Interviewer: The target is a bacterial carbohydrate-binding domain-containing protein.

Target sequence: MAFKVRLFPGAPDYETLHVAKLTCFPLETRDYRPYSQVRICFAADALHLQFLSFESKPLPDSRMEAILQFLDAGPPLRLSLQADGASMASAGDGSEPLDGVLVHTFEGEDLQGVYWGGNIIVSSHILGRCASGFSALPGATFRGNFYKTCENSRRPHYGCFFPADFSLSREDPRNFGEFVVIDY

Starting nanobody: QVQLQQSGGGLVQAGGSLRLSCAASGRTSSINVMGWFRQAPGKEREFVGGILWEGGFTTYADSVRGRFTISRDDAKATVYLQMNSLKPEDTAVYYCATGKSLTSNGLRDKPAIWGQGTQVTVSS

A model of the two together, with the target as the first chain:
């Protein structure tokens, strides 16, 4: 079943979004499954993504990632945020970070606990360069996944939103699920 | 190259408002993002908010959300910071900045272009 991604004609309202909950940890043997979530939407074709991890004492290289493939067999958009505040936005086979990206990192505590996270906003112009032919209209579909991982030997963990085989690349299309754009 | 010239600022009582301006000159067609940062005495510079030039999408630090608004004038290559409901803890030197991309930890790499700074003082 496709995950629903809202399209807003104007400013987004993150509190009203469907929440992608990262609760699948297929390799976990030490019962470390920090709850993490992603909110994602389009606002006038710009992509908005919020990473949020209720990981109270993260290692600096603990990471959340989104891998989004907008065109069949096309190169993905890659968005990531580490607990130490490092972020990356890139697309295609290029190693260079995308220009025209806003990242706002944060940390805090709410009723669910202590958290870290960030908002990433990618302009529609930049999406057009890495997803030529895709339009974020109601009914449009795309593929991808969200990950919460840490490869640090002190506390390794591998979480995902759609079930994933971590012996494969996180960018392998066999690890992708489906997203659908909605206007409600 | 891009140069940033700031204006506005000053002394205001708590609950008051101020509007800061940051005018870009030079190769303004290369502007992708603009941001506002502030530095209070004895503290590190902190993110206030930012704007993507294309589309005009904004983001704000939690401490100012709902009180501060960033806007732009494309024709003048100018960004504004409208500050409402000011509090004494908003007292700081405010800087505008531009670069290839903006994070709340600063601007991504070379060269980061900063305005000269504008003092804002909020008295109780």
């Amino acid at each position: 079943m496709a995950f629903k991604v809202r399209l807003f004609p104007g400013a987004p309202d993150y509190e009203t979004l469907h929440v992608a909950k990262l609760t699948c940890f297929p390799l976990e043997t030490r019962d470390y499954r920090p709850y993490s979530q992603v909110r994602i939407c389009f606002a006038a074709d710009a992509l908005h993504l919020q990473f949020l991890s209720f990981e109270s004492k993260p290692l600096p290289d603990s990471r959340m990632e989104a891998i989004l493939q907008f065109l069949d067999a096309g190169p993905p958009l890659r968005l990531s945020l580490q607990a130490d505040g490092a972020s990356m936005a890139s697309a295609g086979d290029g190693s260079e970070p995308l220009d025209g990206v806003l990242v706002h990192t944060f940390e805090g505590e709410d009723l669910q606990g202590v958290y870290w996270g960030g908002n990433i906003i990618v302009s529609s112009h930049i999406l057009g360069r890495c997803a030529s032919g895709f339009s974020a209209l109601p009914g449009a579909t795309f593929r991808g996944n969200f990950y919460k991982t840490c490869e640090n030997s002190r506390r390794p963990h591998y979480g995902c939103f759609f079930p994933a085989d971590f012996s494969l690349s996180r960018e392998d299309p066999r690890n992708f699920g489906e997203f659908v754009v909605i206007d409600y | 190259q891009v140069q940033l010239q700031q204006s506005g600022g000053g002394l205001v009582q708590a609950g008051g408002s101020l509007r800061l301006s940051c005018a870009a000159s030079g190769r303004t067609s290369s502007i992708n993002v603009m941001g506002w940062f502030r530095q209070a005495p004895g503290k590190e510079r902190e993110f206030v908010g930012g704007i993507l030039w294309e589309g005009g999408f904004t983001t704000y630090a939690d401490s100012v959300r709902g009180r501060f608004t960033i806007s732009r004038d494309d024709a003048k290559a100018t960004v504004y910071l409208q500050m409402n409901s000011l509090k004494p803890e908003d007292t700081a030197v405010y800087y505008c900045a531009t670069g290839k991309s903006l994070t709340s930890n600063g601007l991504r790499d070379k060269p980061a272009i900063w305005g000269q700074g504008t003092q804002v003082t909020v008295s109780s």

Every structure and outcome here comes from computation rather than experiment.

What does G50->Y + R108->F do to the binder?

Designer: It is predicted to weaken binding greatly. G50 in CDR2 only grazes target L102, as R108 in CDR3 does target P97 and L98. The edited binder cannot be placed reliably, so the contacts don't explain the loss.

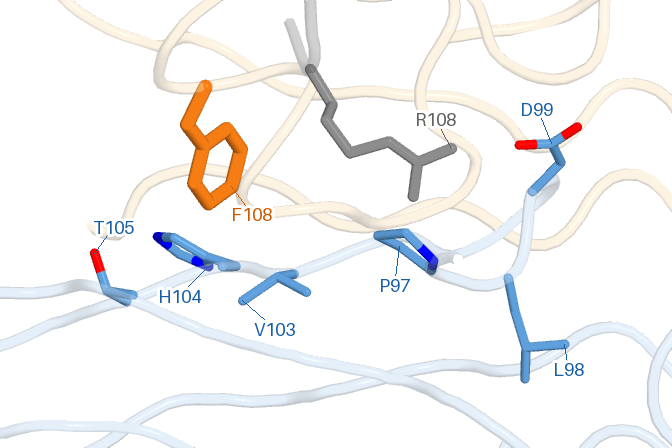
R108->F overlaid on the earlier pose near target P97, L98 and V103, with the old side chain gray, the new one orange and target residues blue. Throughout, dashed lines are the polar contacts of just the one model drawn; the text counts only contacts that most of the models share.

Interviewer: What about N32->K + L102->I?

Designer: This is expected to be a much weaker binder. Originally, N32 in CDR1 rests against target G100, while binder L102 in CDR3 touches target L102 and forms backbone hydrogen bonds with target V101 and V103. The new pose is uncertain, and neither edit can be blamed separately.

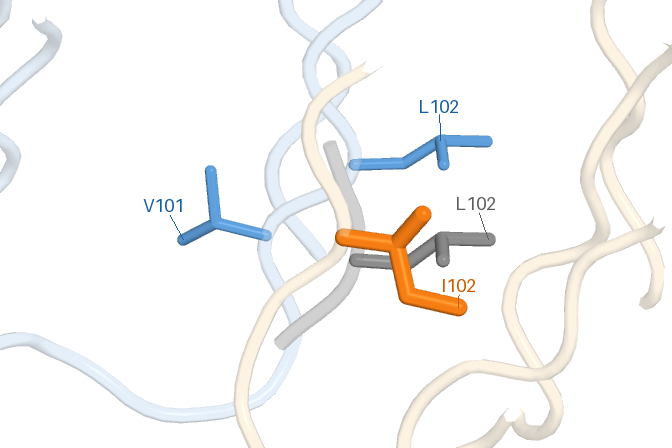
Binder L102->I beside target V101 and L102.

Interviewer: And S101->V alone?

Designer: It is predicted to be deleterious. This CDR3 serine hydrogen-bonds to the target backbone at L98, G100 and V101. Valine has no hydroxyl, which may cost those bonds, though there is no dependable pose to check.

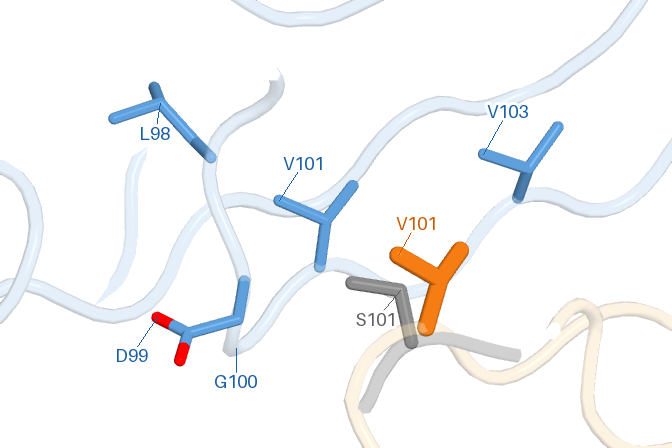
S101->V beside target L98, G100 and V101.

Interviewer: How does S101->V + L102->I fare?

Designer: It is predicted to bind far more tightly and becomes the baseline. Binder V101 lies against target V101, and I102 preserves the backbone pairing and the contact with target L102. Binder N32 gains a hydrogen bond to target D99, and K100 a backbone bond to target V101, while Y60 loses its bond to target H104. Since valine alone scores worse, the two beta-branched residues may work together, favoring an extended backbone along the target strand.

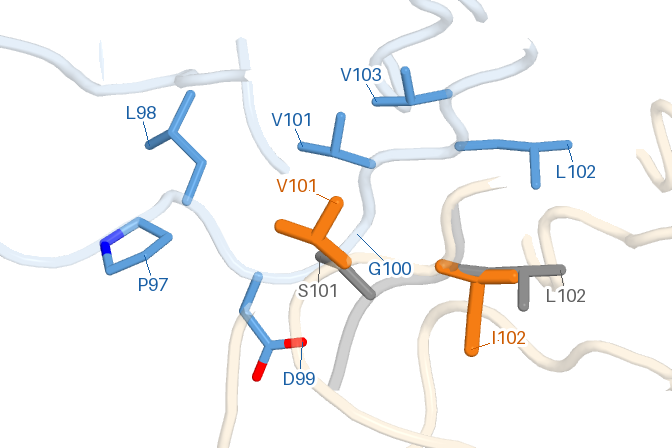
S101->V + L102->I along target P97 through V103.

Interviewer: From there, what does N32->Y + I102->M do?

Designer: It is expected to reduce affinity. Tyrosine touches target D99, G100 and H125 but gives up the hydrogen bond to D99, while methionine keeps isoleucine's contacts. Binder L52 also parts from target L102 and I121. These losses may outweigh gains such as a salt bridge from binder K100 to target D99.

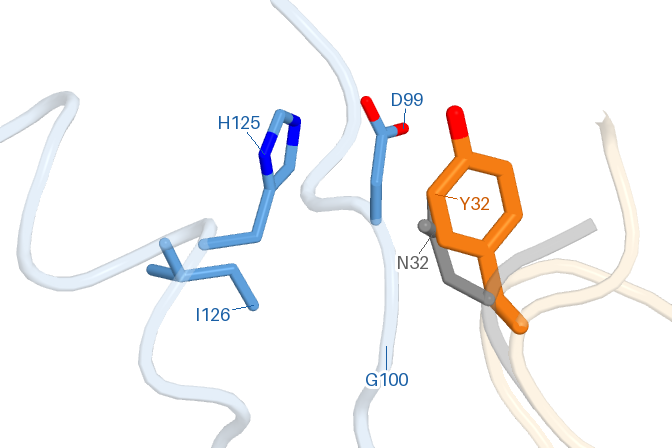
N32->Y near target D99, G100 and H125.

Interviewer: And N32->D + I102->F?

Designer: Binding is predicted to weaken sharply, and no trustworthy pose emerges. Aspartate might repel target D99, asparagine's hydrogen-bond partner, and phenylalanine might crowd the pairing with target V101 and V103.

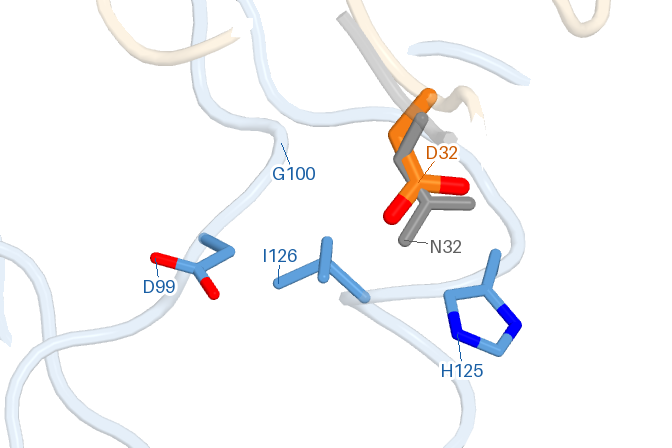
N32->D near target D99, G100 and H125.

Interviewer: What happens with T59->W + V101->L?

Designer: The pair is predicted to be strongly deleterious. In CDR2, tryptophan retains threonine's hydrogen bond to target H104 but loses contact with target L102. Leucine reaches target V103 as well as V101. The binder also shifts, perhaps to accommodate the bulky indole, though this design cannot separate the edits.

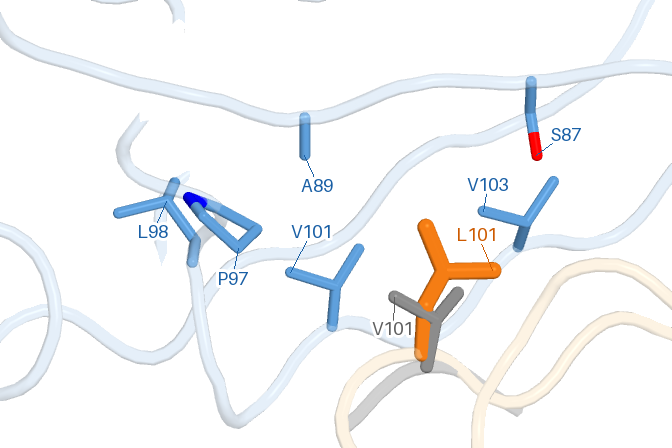
Binder V101->L near target L98, V101 and V103.

Interviewer: What about L52->I?

Designer: It is expected to reduce affinity greatly. L52 in CDR2 nestles against target L102, I121 and S123. Isoleucine is similarly hydrophobic but branches closer to the backbone, so shape probably matters here, although its placement is unresolved.

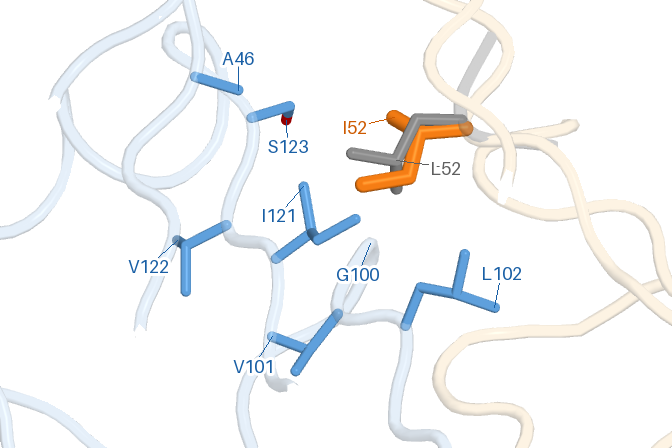
L52->I near target L102, I121 and S123.

Interviewer: And G99->D?

Designer: This edit is predicted to be beneficial and joins the baseline. Both glycine and aspartate at this CDR3 position make only marginal contact with target D99, so the contacts leave the gain unexplained.

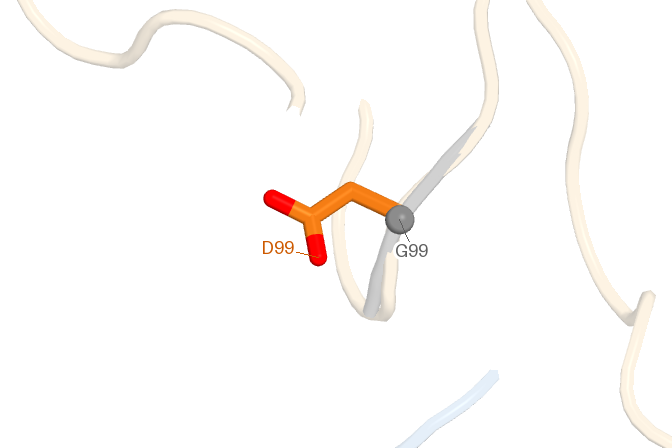
Close-up of binder G99->D.

Interviewer: How does G55->L + I102->N compare?

Designer: It is predicted to bind much more weakly, with no reliable pose. G55 in CDR2 only brushes target A44 and D45, while I102 lies against target L102. A polar asparagine may suit that hydrophobic neighbor poorly, or the CDR2 loop may need glycine's flexibility.

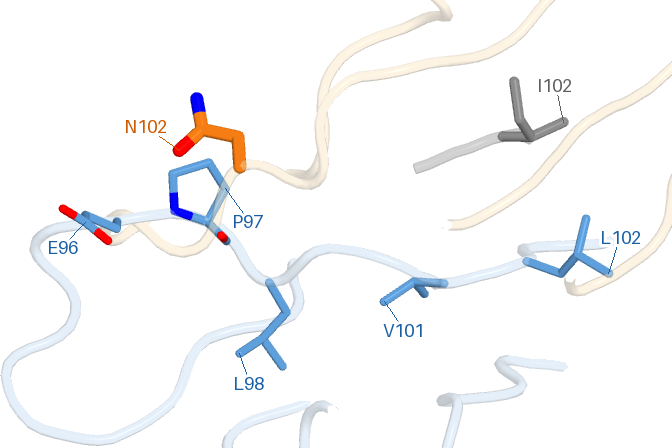
I102->N overlaid on the earlier pose near target L98, V101 and L102.

Interviewer: What does L52->T + D109->S do?

Designer: A far weaker binder is expected. L52 spans target G100, V101, L102, I121 and S123, whereas threonine reaches only L102. In CDR3, D109 skims target G85 and S87, and serine makes no lasting contact. The lost packing at position 52 seems the likelier cause.

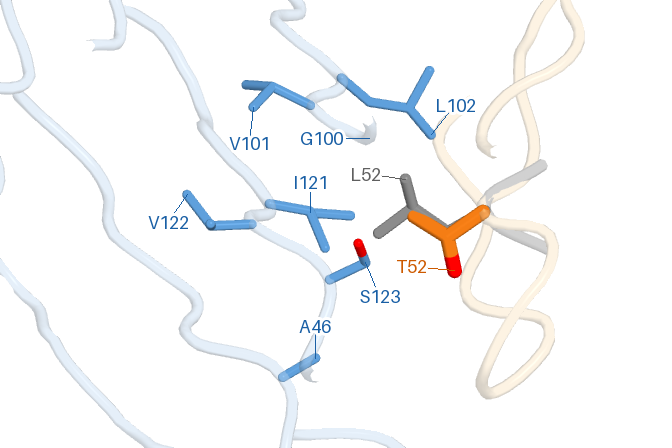
L52->T near target G100, L102, I121 and S123.

Interviewer: And N32->D by itself?

Designer: It is predicted to be highly deleterious. In this baseline, N32 hydrogen-bonds to target D99 and H125. Aspartate loses both bonds, settles against target G100 and puts a negative charge near target D99. The side chains are almost the same size, so repulsion and the missing amide donor are plausible reasons.

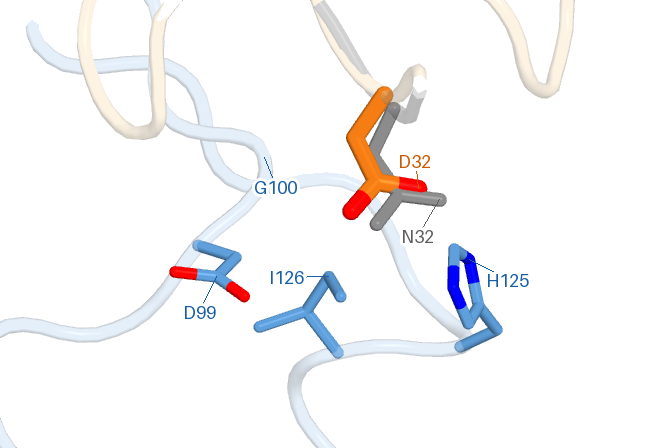
N32->D beside target D99, G100, H125 and I126.

Interviewer: What about F57->L + I102->V?

Designer: Together they are expected to reduce affinity substantially. F57 in CDR2 covers target P12, H48, L102 and I121. On the target, leucine keeps H48 and I121 and picks up A44, but loses P12 and L102. Valine retains isoleucine's contacts, which points tentatively to the missing aromatic ring.

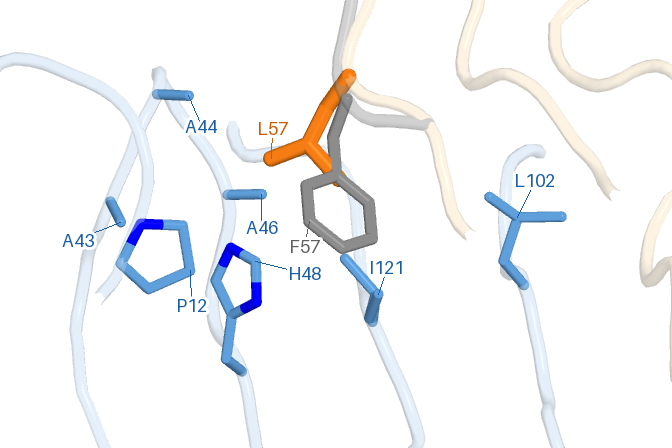
F57->L among target P12, A44, H48, L102 and I121.

Interviewer: How does L52->Y + F57->I fare?

Designer: It is predicted to weaken binding severely. Both original side chains share the hydrophobic patch at target L102 and I121. Tyrosine may be too large and isoleucine too short for their respective places, but the pose is too uncertain to tell.

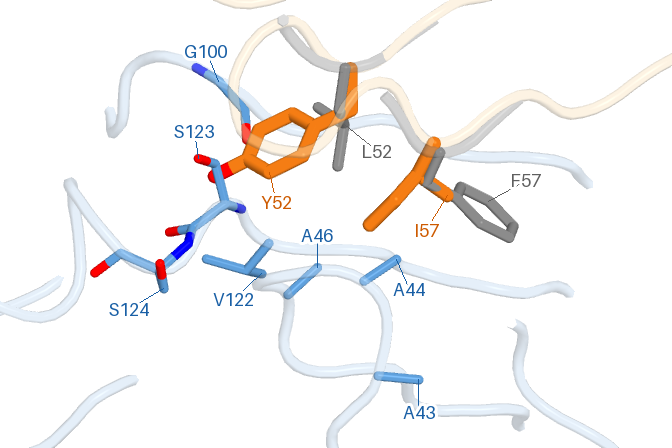
L52->Y + F57->I overlaid on the earlier pose near target A46, G100 and S123.

Interviewer: And V101->L + T103->S?

Designer: This pair is expected to enhance affinity, and both edits enter the baseline. Binder L101 touches target V101 and V103, where valine reaches only V101. Nearby in CDR3, serine keeps threonine's contact with target V103. The longer hydrophobic reach may help, though neither edit is isolated. It also suggests that tryptophan is the problem in T59->W + V101->L.

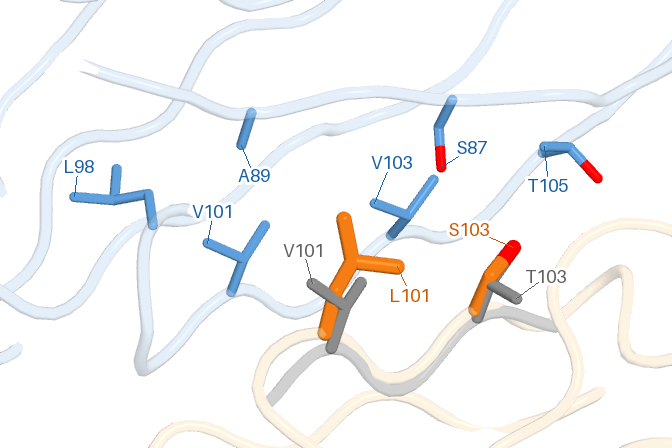
Binder V101->L + T103->S near target V101, V103 and T105.

Interviewer: What happens with L52->S + T59->V?

Designer: This design is predicted to bind far more weakly. Serine gives up leucine's packing against target G100, V101 and I121 and scarcely reaches target L102. Valine still touches target L102 and H104 but lacks the hydroxyl that bonds to H104. Either loss could contribute, as could binder F57 losing target P12 and L102.

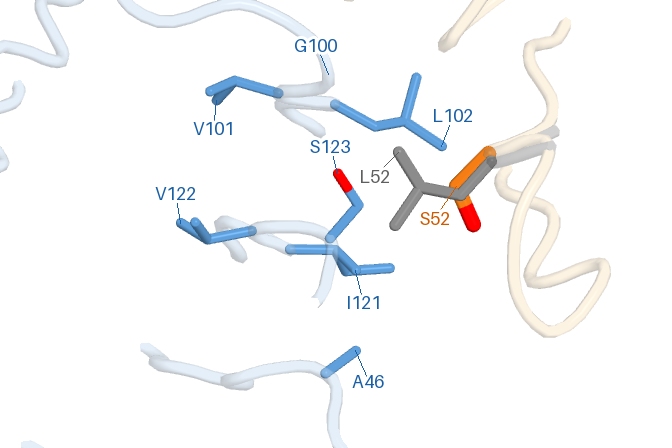
L52->S near target G100, V101, L102 and I121.

Interviewer: Which design is best overall?

Designer: The one carrying G99->D + S101->L + L102->I + T103->S. It is expected to be a much stronger binder than the starting nanobody, and its interface is modelled with confidence.

Final sequence: QVQLQQSGGGLVQAGGSLRLSCAASGRTSSINVMGWFRQAPGKEREFVGGILWEGGFTTYADSVRGRFTISRDDAKATVYLQMNSLKPEDTAVYYCATDKLISSNGLRDKPAIWGQGTQVTVSS

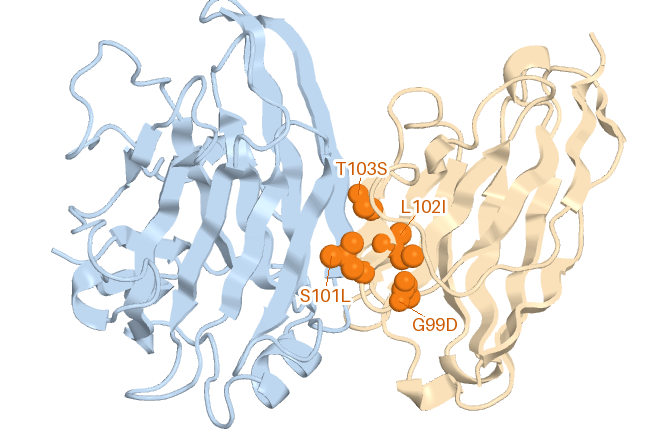
The final complex, with the target pale blue, the binder pale orange and side chains that differ from the start as orange spheres.

Interviewer: What does this target want from a binder?

Designer: The predictions favor a CDR3 that pairs backbone to backbone with target G100, V101 and V103, through binder K100, I102 and S104. They favor isoleucine at binder position 102 together with an aliphatic residue at 101, best as leucine alongside S103. Aspartate at binder position 99 is also preferred, for unclear reasons.

In CDR2, they favor leucine at 52 and aromatic phenylalanine at 57 over target L102 and I121, with a small hydroxyl-bearing T59 bonding to target H104. In CDR1, they favor the neutral amide of N32 beside target D99.

The clearest things to avoid in the binder are a negative charge at 32, replacing L52 even with isoleucine, and valine at 101 without I102. Designs that replace F57 or T59, or put methionine, phenylalanine, asparagine or valine at 102, are also predicted to bind more weakly, though that evidence comes only from paired edits.